# Designing a minibinder for a cyanobacterial ErfK/YbiS/YcfS/YnhG family protein

The starting design is a 71-residue minibinder that rests mainly against loops of its target, an ErfK/YbiS/YcfS/YnhG family protein from Cyanophyceae.

Target: MNWRPITGLTLFFWWLTLTPAMAQVWLELILSQRRVQVWQDNRVVRTYPVAVGKPGWETPQGDFVVDVKVKDPVWQSFTSSKQIPAGHPSNPLGRHWIGFWSDGVDEIGFHGTPHPETVGKAISHGCVRMYPKDVAELFNLVELGTPVRVRR

Starting design: EKLVITSRVDREELRELMRMIDDFRRENEGKDILLTVKVYKEPDYYRVGGHFLRVPEEFKDKLDKFFGSLI

In silico complex, binder last:
């Protein structure tokens, strides 16, 4: 008994098991402009002002990935064994950490700040400071493995 | 409480840190406080370590804010 070619119902079934690729984002950090851009589908969908590393402490250039995300990061006190909770004035990270670079000693990422007046300046030891609202939004847009390109 | 810090600073940051420490020492002269600071020169920065014993929490907070402001 010869069977005819598979009907549109069969094609519809196979099509339903092939979910569209989720829209992927990647980040372009432009150090000379003190901006980070979120790219999706070959267009910029967000732009945020940032603080970056100061002269002598430049944010590393290159191609990286988001390799850690932490909400409400705890900061280790410099002067004690105590940990400083997120939201405390002495916690420099604010409420979000998005890491993309480490050399085994130092770590660099996007984070909040208790000092929003510094956003837009080349003033840090290499980390990327963002307004609390902006880093909260960026945290929800990125995932582990999100590409991060850092250039001048 | 005996405390040890280690951090990386440039020359200008080191000068500000040392001013903070010198001011603290003057304001607390004669008190039973141990504040030892060691500075190690590296090719591109200074590494700072120290021990703090019976240092008031207010000054520890000031130091934590200083080092946090560098990140």
């Amino acid at each position: 008994m010869n069977w005819r070619p598979i009907t549109g119902l069969t094609l519809f079934f196979w099509w339903l098991t092939l979910t569209p690729a989720m829209a992927q984002v990647w980040l372009e950090l432009i150090l000379s402009q003190r901006r980070v851009q979120v790219w999706q589908d070959n267009r910029v969908v967000r732009t945020y002002p940032v603080a970056v590393g100061k002269p002598g402490w430049e944010t590393p250039q290159g191609d990286f990935v988001v390799d850690v995300k932490v909400k409400d990061p705890v900061w280790q006190s410099f002067t004690s064994s105590k940990q400083i909770p997120a939201g405390h004035p002495s916690n420099p990270l604010g409420r979000h950490w998005i890491g993309f670079w480490s050399d085994g000693v130092d770590e660099i990422g996007f984070h909040g700040t208790p000092h929003p007046e510094t956003v837009g300046k080349a003033i840090s030891h290499g980390c990327v400071r963002m307004y609390p609202k902006d880093v909260a939004e960026l945290f929800n847009l990125v995932e582990l493995g999100t590409p991060v390109r850092v250039r001048r | 409480e005996k405390l040890v810090i280690t951090s990386r600073v440039d020359r200008e940051e080191l000068r500000e840190l040392m001013r903070m420490i010198d001011d603290f020492r003057r304001e607390n002269e004669g008190k039973d406080i141990l504040l030892t600071v060691k500075v190690y020169k590296e090719p591109d920065y200074y590494r700072v370590g120290g021990h703090f014993l019976r240092v008031p929490e207010e000054f520890k907070d000031k130091l934590d804010k200083f080092f946090g402001s560098l990140i």

Binder residues I5, K60, L63, D64 and F67 gather around the target's S77–T79 loop. Binder R8 pairs with target D106, binder D10 and E13 pair with target K54, and the binder's tail reaches target P92, H125 and R129. All structures and effects on binding here are computed judgments, with nothing measured. Each mutant of the binder is compared with the reference, the best design so far.

1. What follows from L to H at position 3, G to I at position 50 and L to M at position 70? Predicted affinity increases. M70 keeps leucine's backbone hydrogen bond and packing with target H125, while H3 and I50 make no lasting contact. Isoleucine may suit its strand better than glycine, but the contacts single out no cause. This mutant becomes the reference.

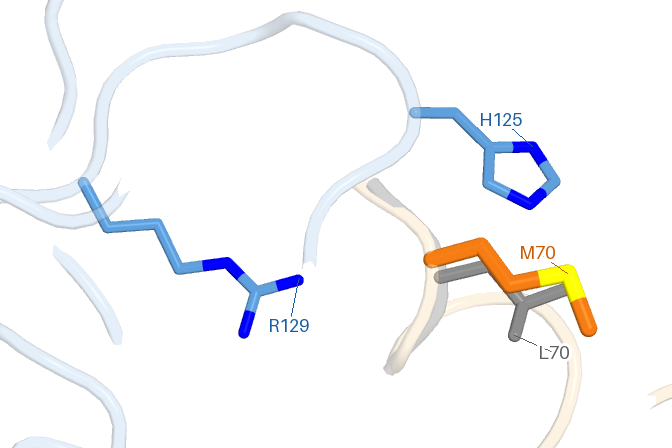
L to M at position 70 near target H125 and R129, with the old side chain gray, the new orange and target residues blue. The close-ups each come from a single predicted structure, whose polar contacts are dashed; some don't hold up in repeat predictions, and the text doesn't count them.

2. How about V to I at position 4, R to K at 8, E to A at 13 and K to R at 60? The calculation strongly disfavors this mutant and cannot place it reliably. Alanine cannot reproduce E13's salt bridge to target K54 or its hydrogen bond to target H125, making it the chief suspect among otherwise conservative mutations.

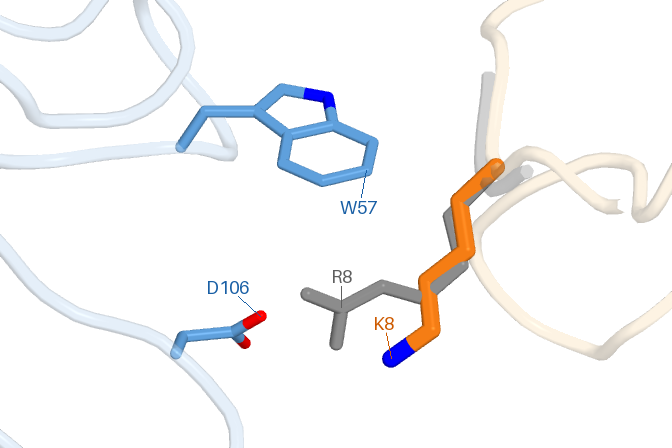
R to K at position 8, with target W57 and D106.

3. What if we take S to Q at position 7, R to L at 47, G to E at 49 and F to L at 52? Together they are predicted to stabilize the complex. Q7 reaches target F78, which the shorter serine did not steadily touch, and binder H3 gains a hydrogen bond to that residue's backbone. Both may help. L52 still meets target T79, while positions 47 and 49 remain outside the interface. All four mutations carry forward.

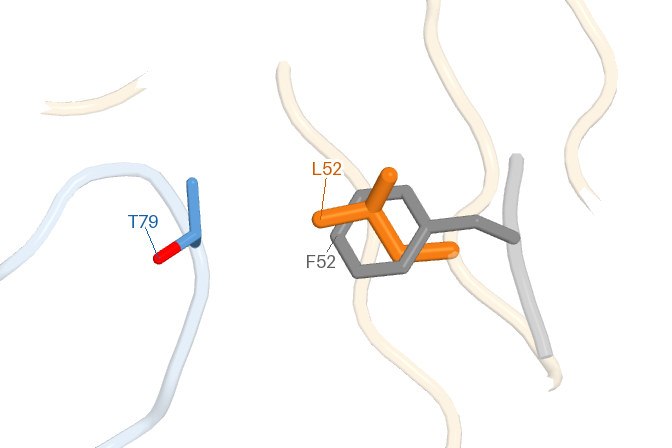
F to L at position 52, beside target T79.

4. Where do H to A at position 3, I to T at 5, R to F at 8 and E to I at 57 lead? Predicted affinity decreases sharply, and the pose becomes uncertain. The new residues cannot form the salt bridges from binder R8 to target D106 and binder E57 to target K82. Smaller side chains at 3 and 5 may also loosen packing around target T79.

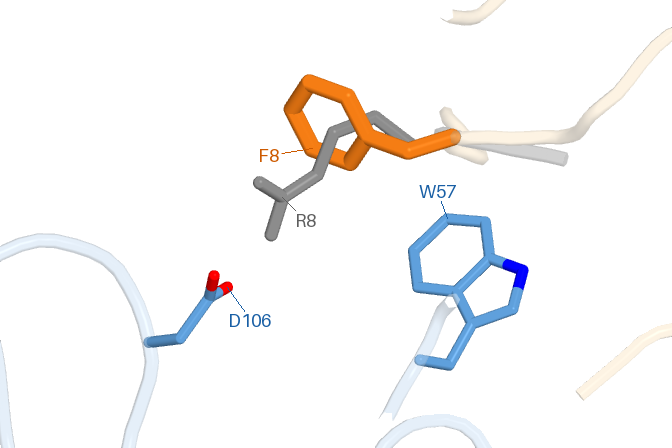
R to F at position 8, laid onto the earlier design's pose, with target W57 and D106.

5. What do you expect from Q to N at position 7, K to E at 60 and D to K at 64? They are predicted to destabilize the complex greatly, leaving no trustworthy arrangement. In the reference, D64 hydrogen-bonds to target S77 and T79 and to the loop's backbone. Lysine's side chain donates hydrogen bonds where aspartate accepts them, so it probably cannot sustain that network.

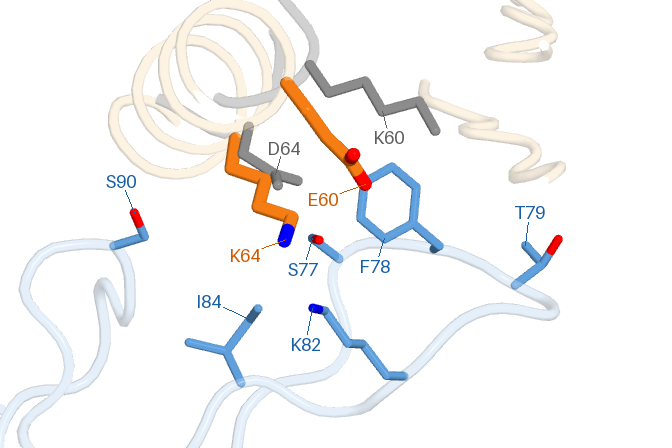
D to K at position 64 and K to E at 60, with target S77, F78, T79 and K82.

6. And D to N at position 10, E to Q at 13 and F to L at 67? This mutant is heavily disfavored by the calculation, and its placement is unresolved. The amides resemble the acids in shape but lack the charge that pairs with target K54. That may be costly, although replacing F67 against target F78 could also contribute.

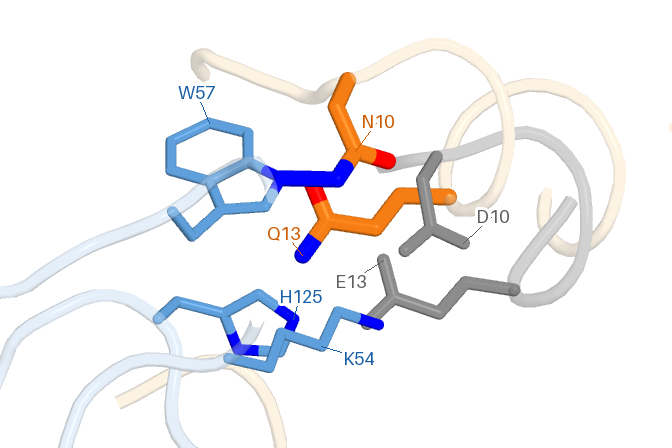
E to Q at position 13 and D to N at 10, with target K54, W57 and H125.

7. What comes of H to V at position 3, I to V at 5, Q to E at 7 and M to L at 70? Predicted affinity is essentially unchanged. V3 gives up histidine's contacts with target F78, T79 and S80, while V5, E7 and L70 retain their predecessors' partners. Histidine's contacts thus seem dispensable in this combination. The reference stays.

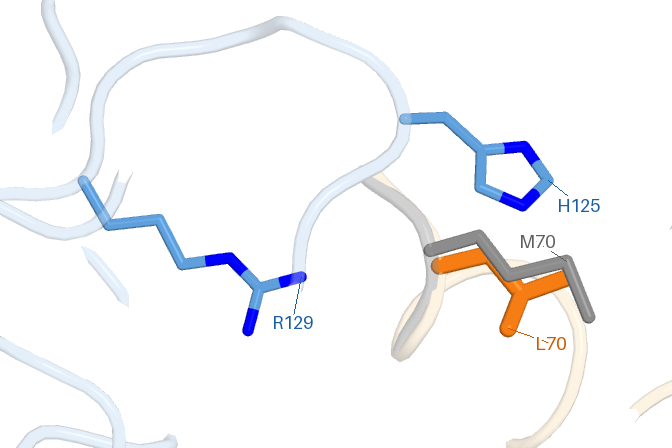
M to L at position 70, with target H125 and R129.

8. How do R to K at position 8, D to N at 10 and E to L at 57 fare? The calculation disfavors them. K8 preserves arginine's contacts with target W57 and D106, but N10 loses the salt bridge to target K54, and binder L57 loses the one to target K82. Those missing charge pairs are the likeliest explanation.

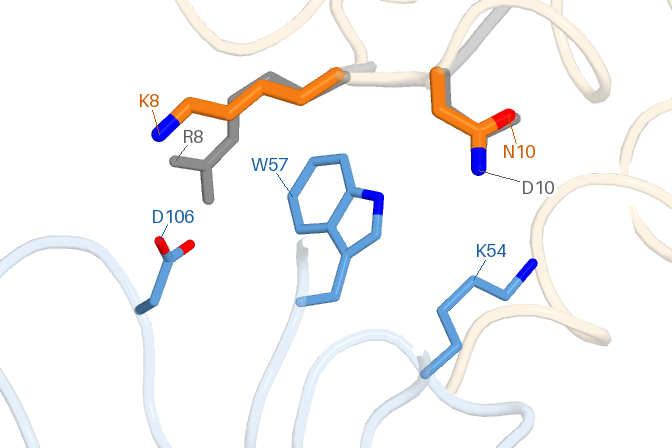
R to K at position 8 and D to N at 10, with target K54, W57 and D106.

9. What happens with D to W at position 10, L to I at 52, D to L at 64 and F to L at 67? Predicted affinity decreases steeply, with no dependable pose. Leucine cannot supply D64's side-chain hydrogen bonds to the target loop, nor tryptophan D10's charge for target K54. Hydrophobic bulk seems a poor match for these polar partners.

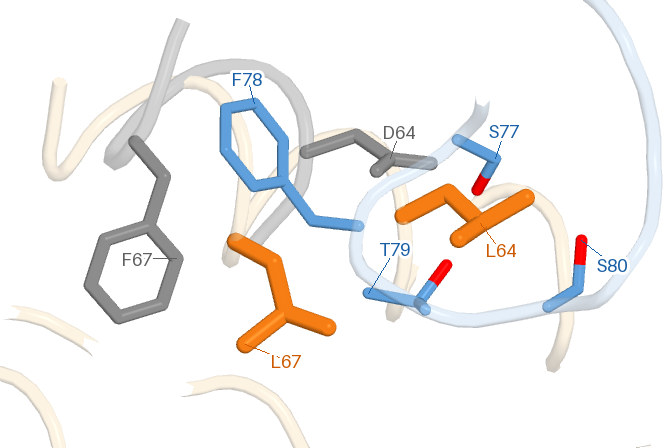
D to L at position 64 and F to L at 67, laid onto the earlier design's pose beside target S77 to S80.

10. What of K to A at position 65, S to E at 69, M to R at 70 and I to V at 71? A large destabilization is predicted. Position 65 had little contact to lose, and E69 and R70 keep their backbone hydrogen bonds. The shorter V71 loses target F78 and shifts its backbone bond from target H111 to R129. Contacts elsewhere also lapse, suggesting that the binder sits differently.

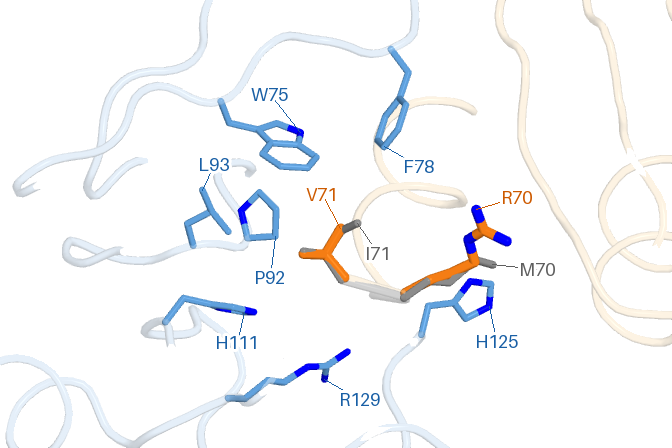
I to V at position 71 and M to R at 70, with target W75, F78, P92, H111, H125 and R129.

11. Where do I to V at position 5, E to R at 16, L to E at 53 and G to A at 68 take us? The calculation favors this mutant. A68 rests against target P92, which glycine only grazed, and alanine may also steady the helix. V5 keeps its packing, R16 and E53 make no stable contact, and binder D61 gains a salt bridge to target K82. No mutation can be credited alone, and all four enter the reference.

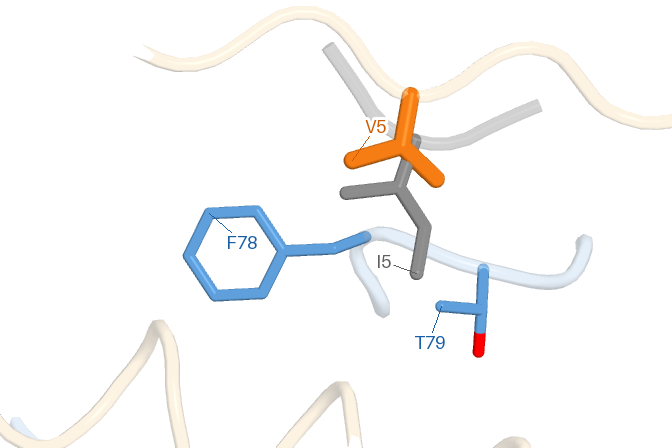
I to V at position 5, with target F78 and T79.

12. How about E to Q at position 1, V to G at 5, Q to D at 7 and M to L at 70? Predicted affinity decreases. Q1 drops the hydrogen bond to target S81's backbone, and G5 surrenders nearly all of valine's packing on target F78 and T79. Glycine may weaken the strand too. D7 and L70 maintain the existing contacts.

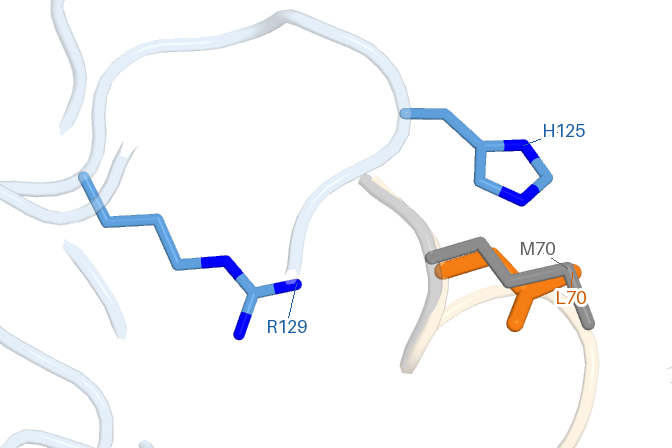
M to L at position 70, near target H125 and R129.

13. What results from H to N at position 3, D to H at 64, S to Y at 69 and I to K at 71? They are strongly disfavored by the calculation, which settles on no convincing pose. Histidine probably disrupts D64's hydrogen bonds, while lysine brings charge to where I71 nestles against target W75, F78 and P92.

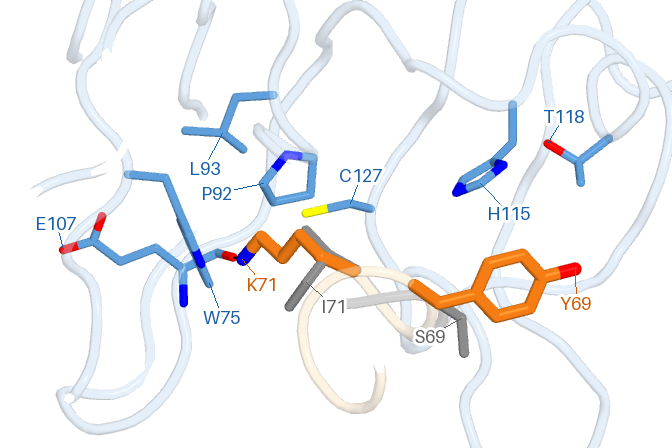
I to K at position 71 and S to Y at 69, with target residues including W75, P92, L93 and C127.

14. And V to A at position 5, L to F at 52 and A to L at 68? These are predicted to destabilize the complex. L68 adds target W75 and F78 to its contacts, and F52 still meets target T79, but A5 only brushes target F78. Binder L63 and D64 also lose packing on that loop. Alanine may be too small at 5, or leucine may displace the helix.

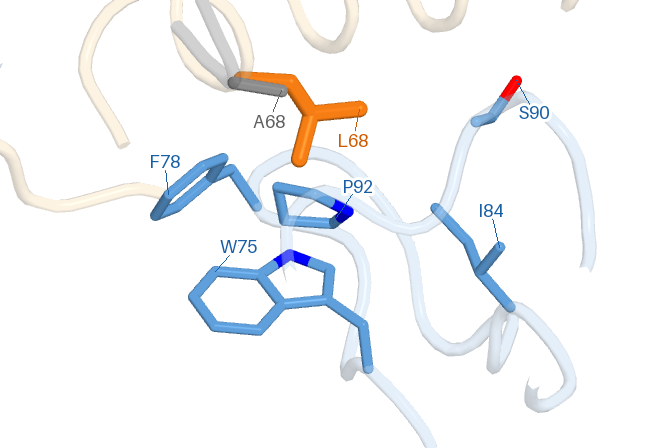
A to L at position 68, with target W75, F78 and P92.

15. What do you make of R to K at position 8, D to K at 10, F to M at 67 and I to L at 71? Predicted affinity decreases greatly, and the binding geometry is unclear. K10 would face target K54 with a like charge, plausibly turning attraction into repulsion. Reshaping positions 67 and 71 could also disturb packing around target F78.

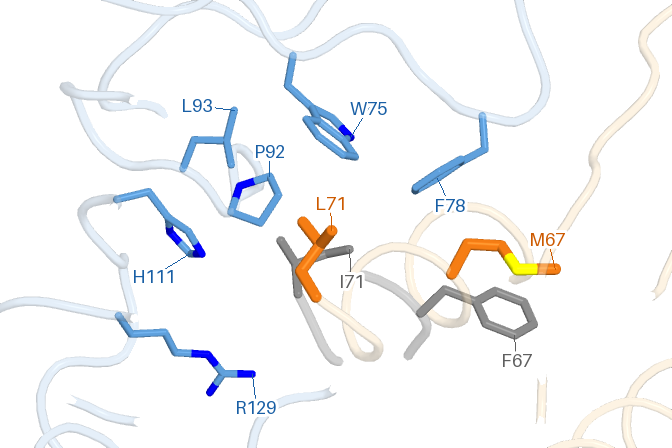
I to L at position 71 and F to M at 67, with target W75, F78 and P92.

16. How do V to I at position 5, Q to Y at 7, D to E at 10 and M to Y at 70 compare? The calculation disfavors them by a wide margin. Yet every mutated position keeps its partners, E10 still pairs with target K54, and Y7 adds target H125. The contacts do not explain this result.

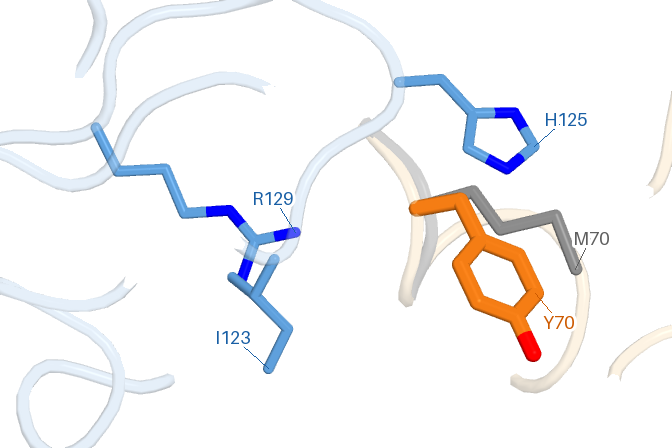
M to Y at position 70, with target I123, H125 and R129.

17. What follows from E to K at position 13, E to I at 57, K to R at 60 and I to V at 71? The complex is predicted to be much less stable. K13 loses glutamate's hold on target K54 and H125, I57 loses target K82, and V71 again misses target F78. R60 adds a hydrogen bond to target T79's backbone, apparently too little to compensate.

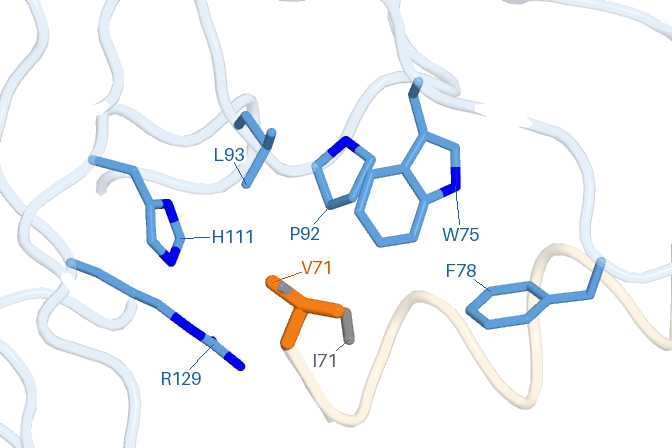
I to V at position 71, with target W75, F78, P92 and R129.

The best design is mutant 11, which also inherits the mutations of mutants 1 and 3. Its predicted affinity is far above that of the start, and its interface is modelled with confidence.

Final design: EKHVVTQRVDREELRRLMRMIDDFRRENEGKDILLTVKVYKEPDYYLVEIHLERVPEEFKDKLDKFFASMI

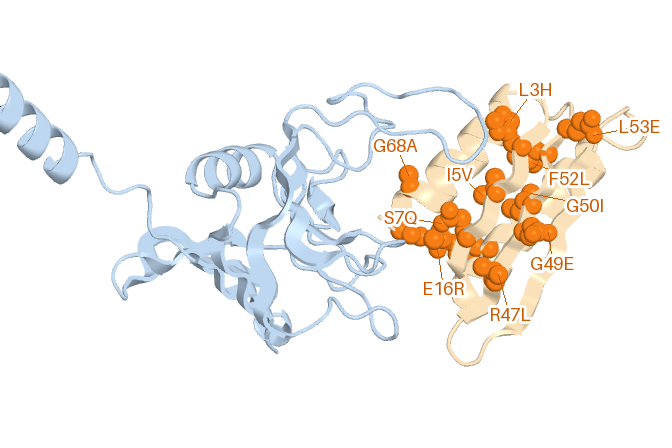
The final complex, with the target pale blue, the binder pale orange and side chains that differ from the start as orange spheres.

What, then, does this target want? Because the mutations come in groups, preferences at single positions are inferences. The predictions favor a binder that grips the target's S77–T79 loop with a hydrogen-bonding aspartate at 64, surrounded by nonpolar packing from V or I at 5, L52, L63 and F67. They favor a small alanine at 68 against target P92, and isoleucine at 71 against target W75, F78 and P92. Binder positions 69 and 70 add backbone hydrogen bonds, with M or L acceptable at 70.

Around this core, the predictions favor matched charges: acids at 10 and 13 for target K54, acids at 57 and 61 for target K82, and a basic residue at 8 for target D106. They disfavor mutants that neutralize or reverse the acids at 10, 13, 57 or 64, shrink position 5 below valine, or replace I71. Added bulk can bring new contacts without raising predicted affinity.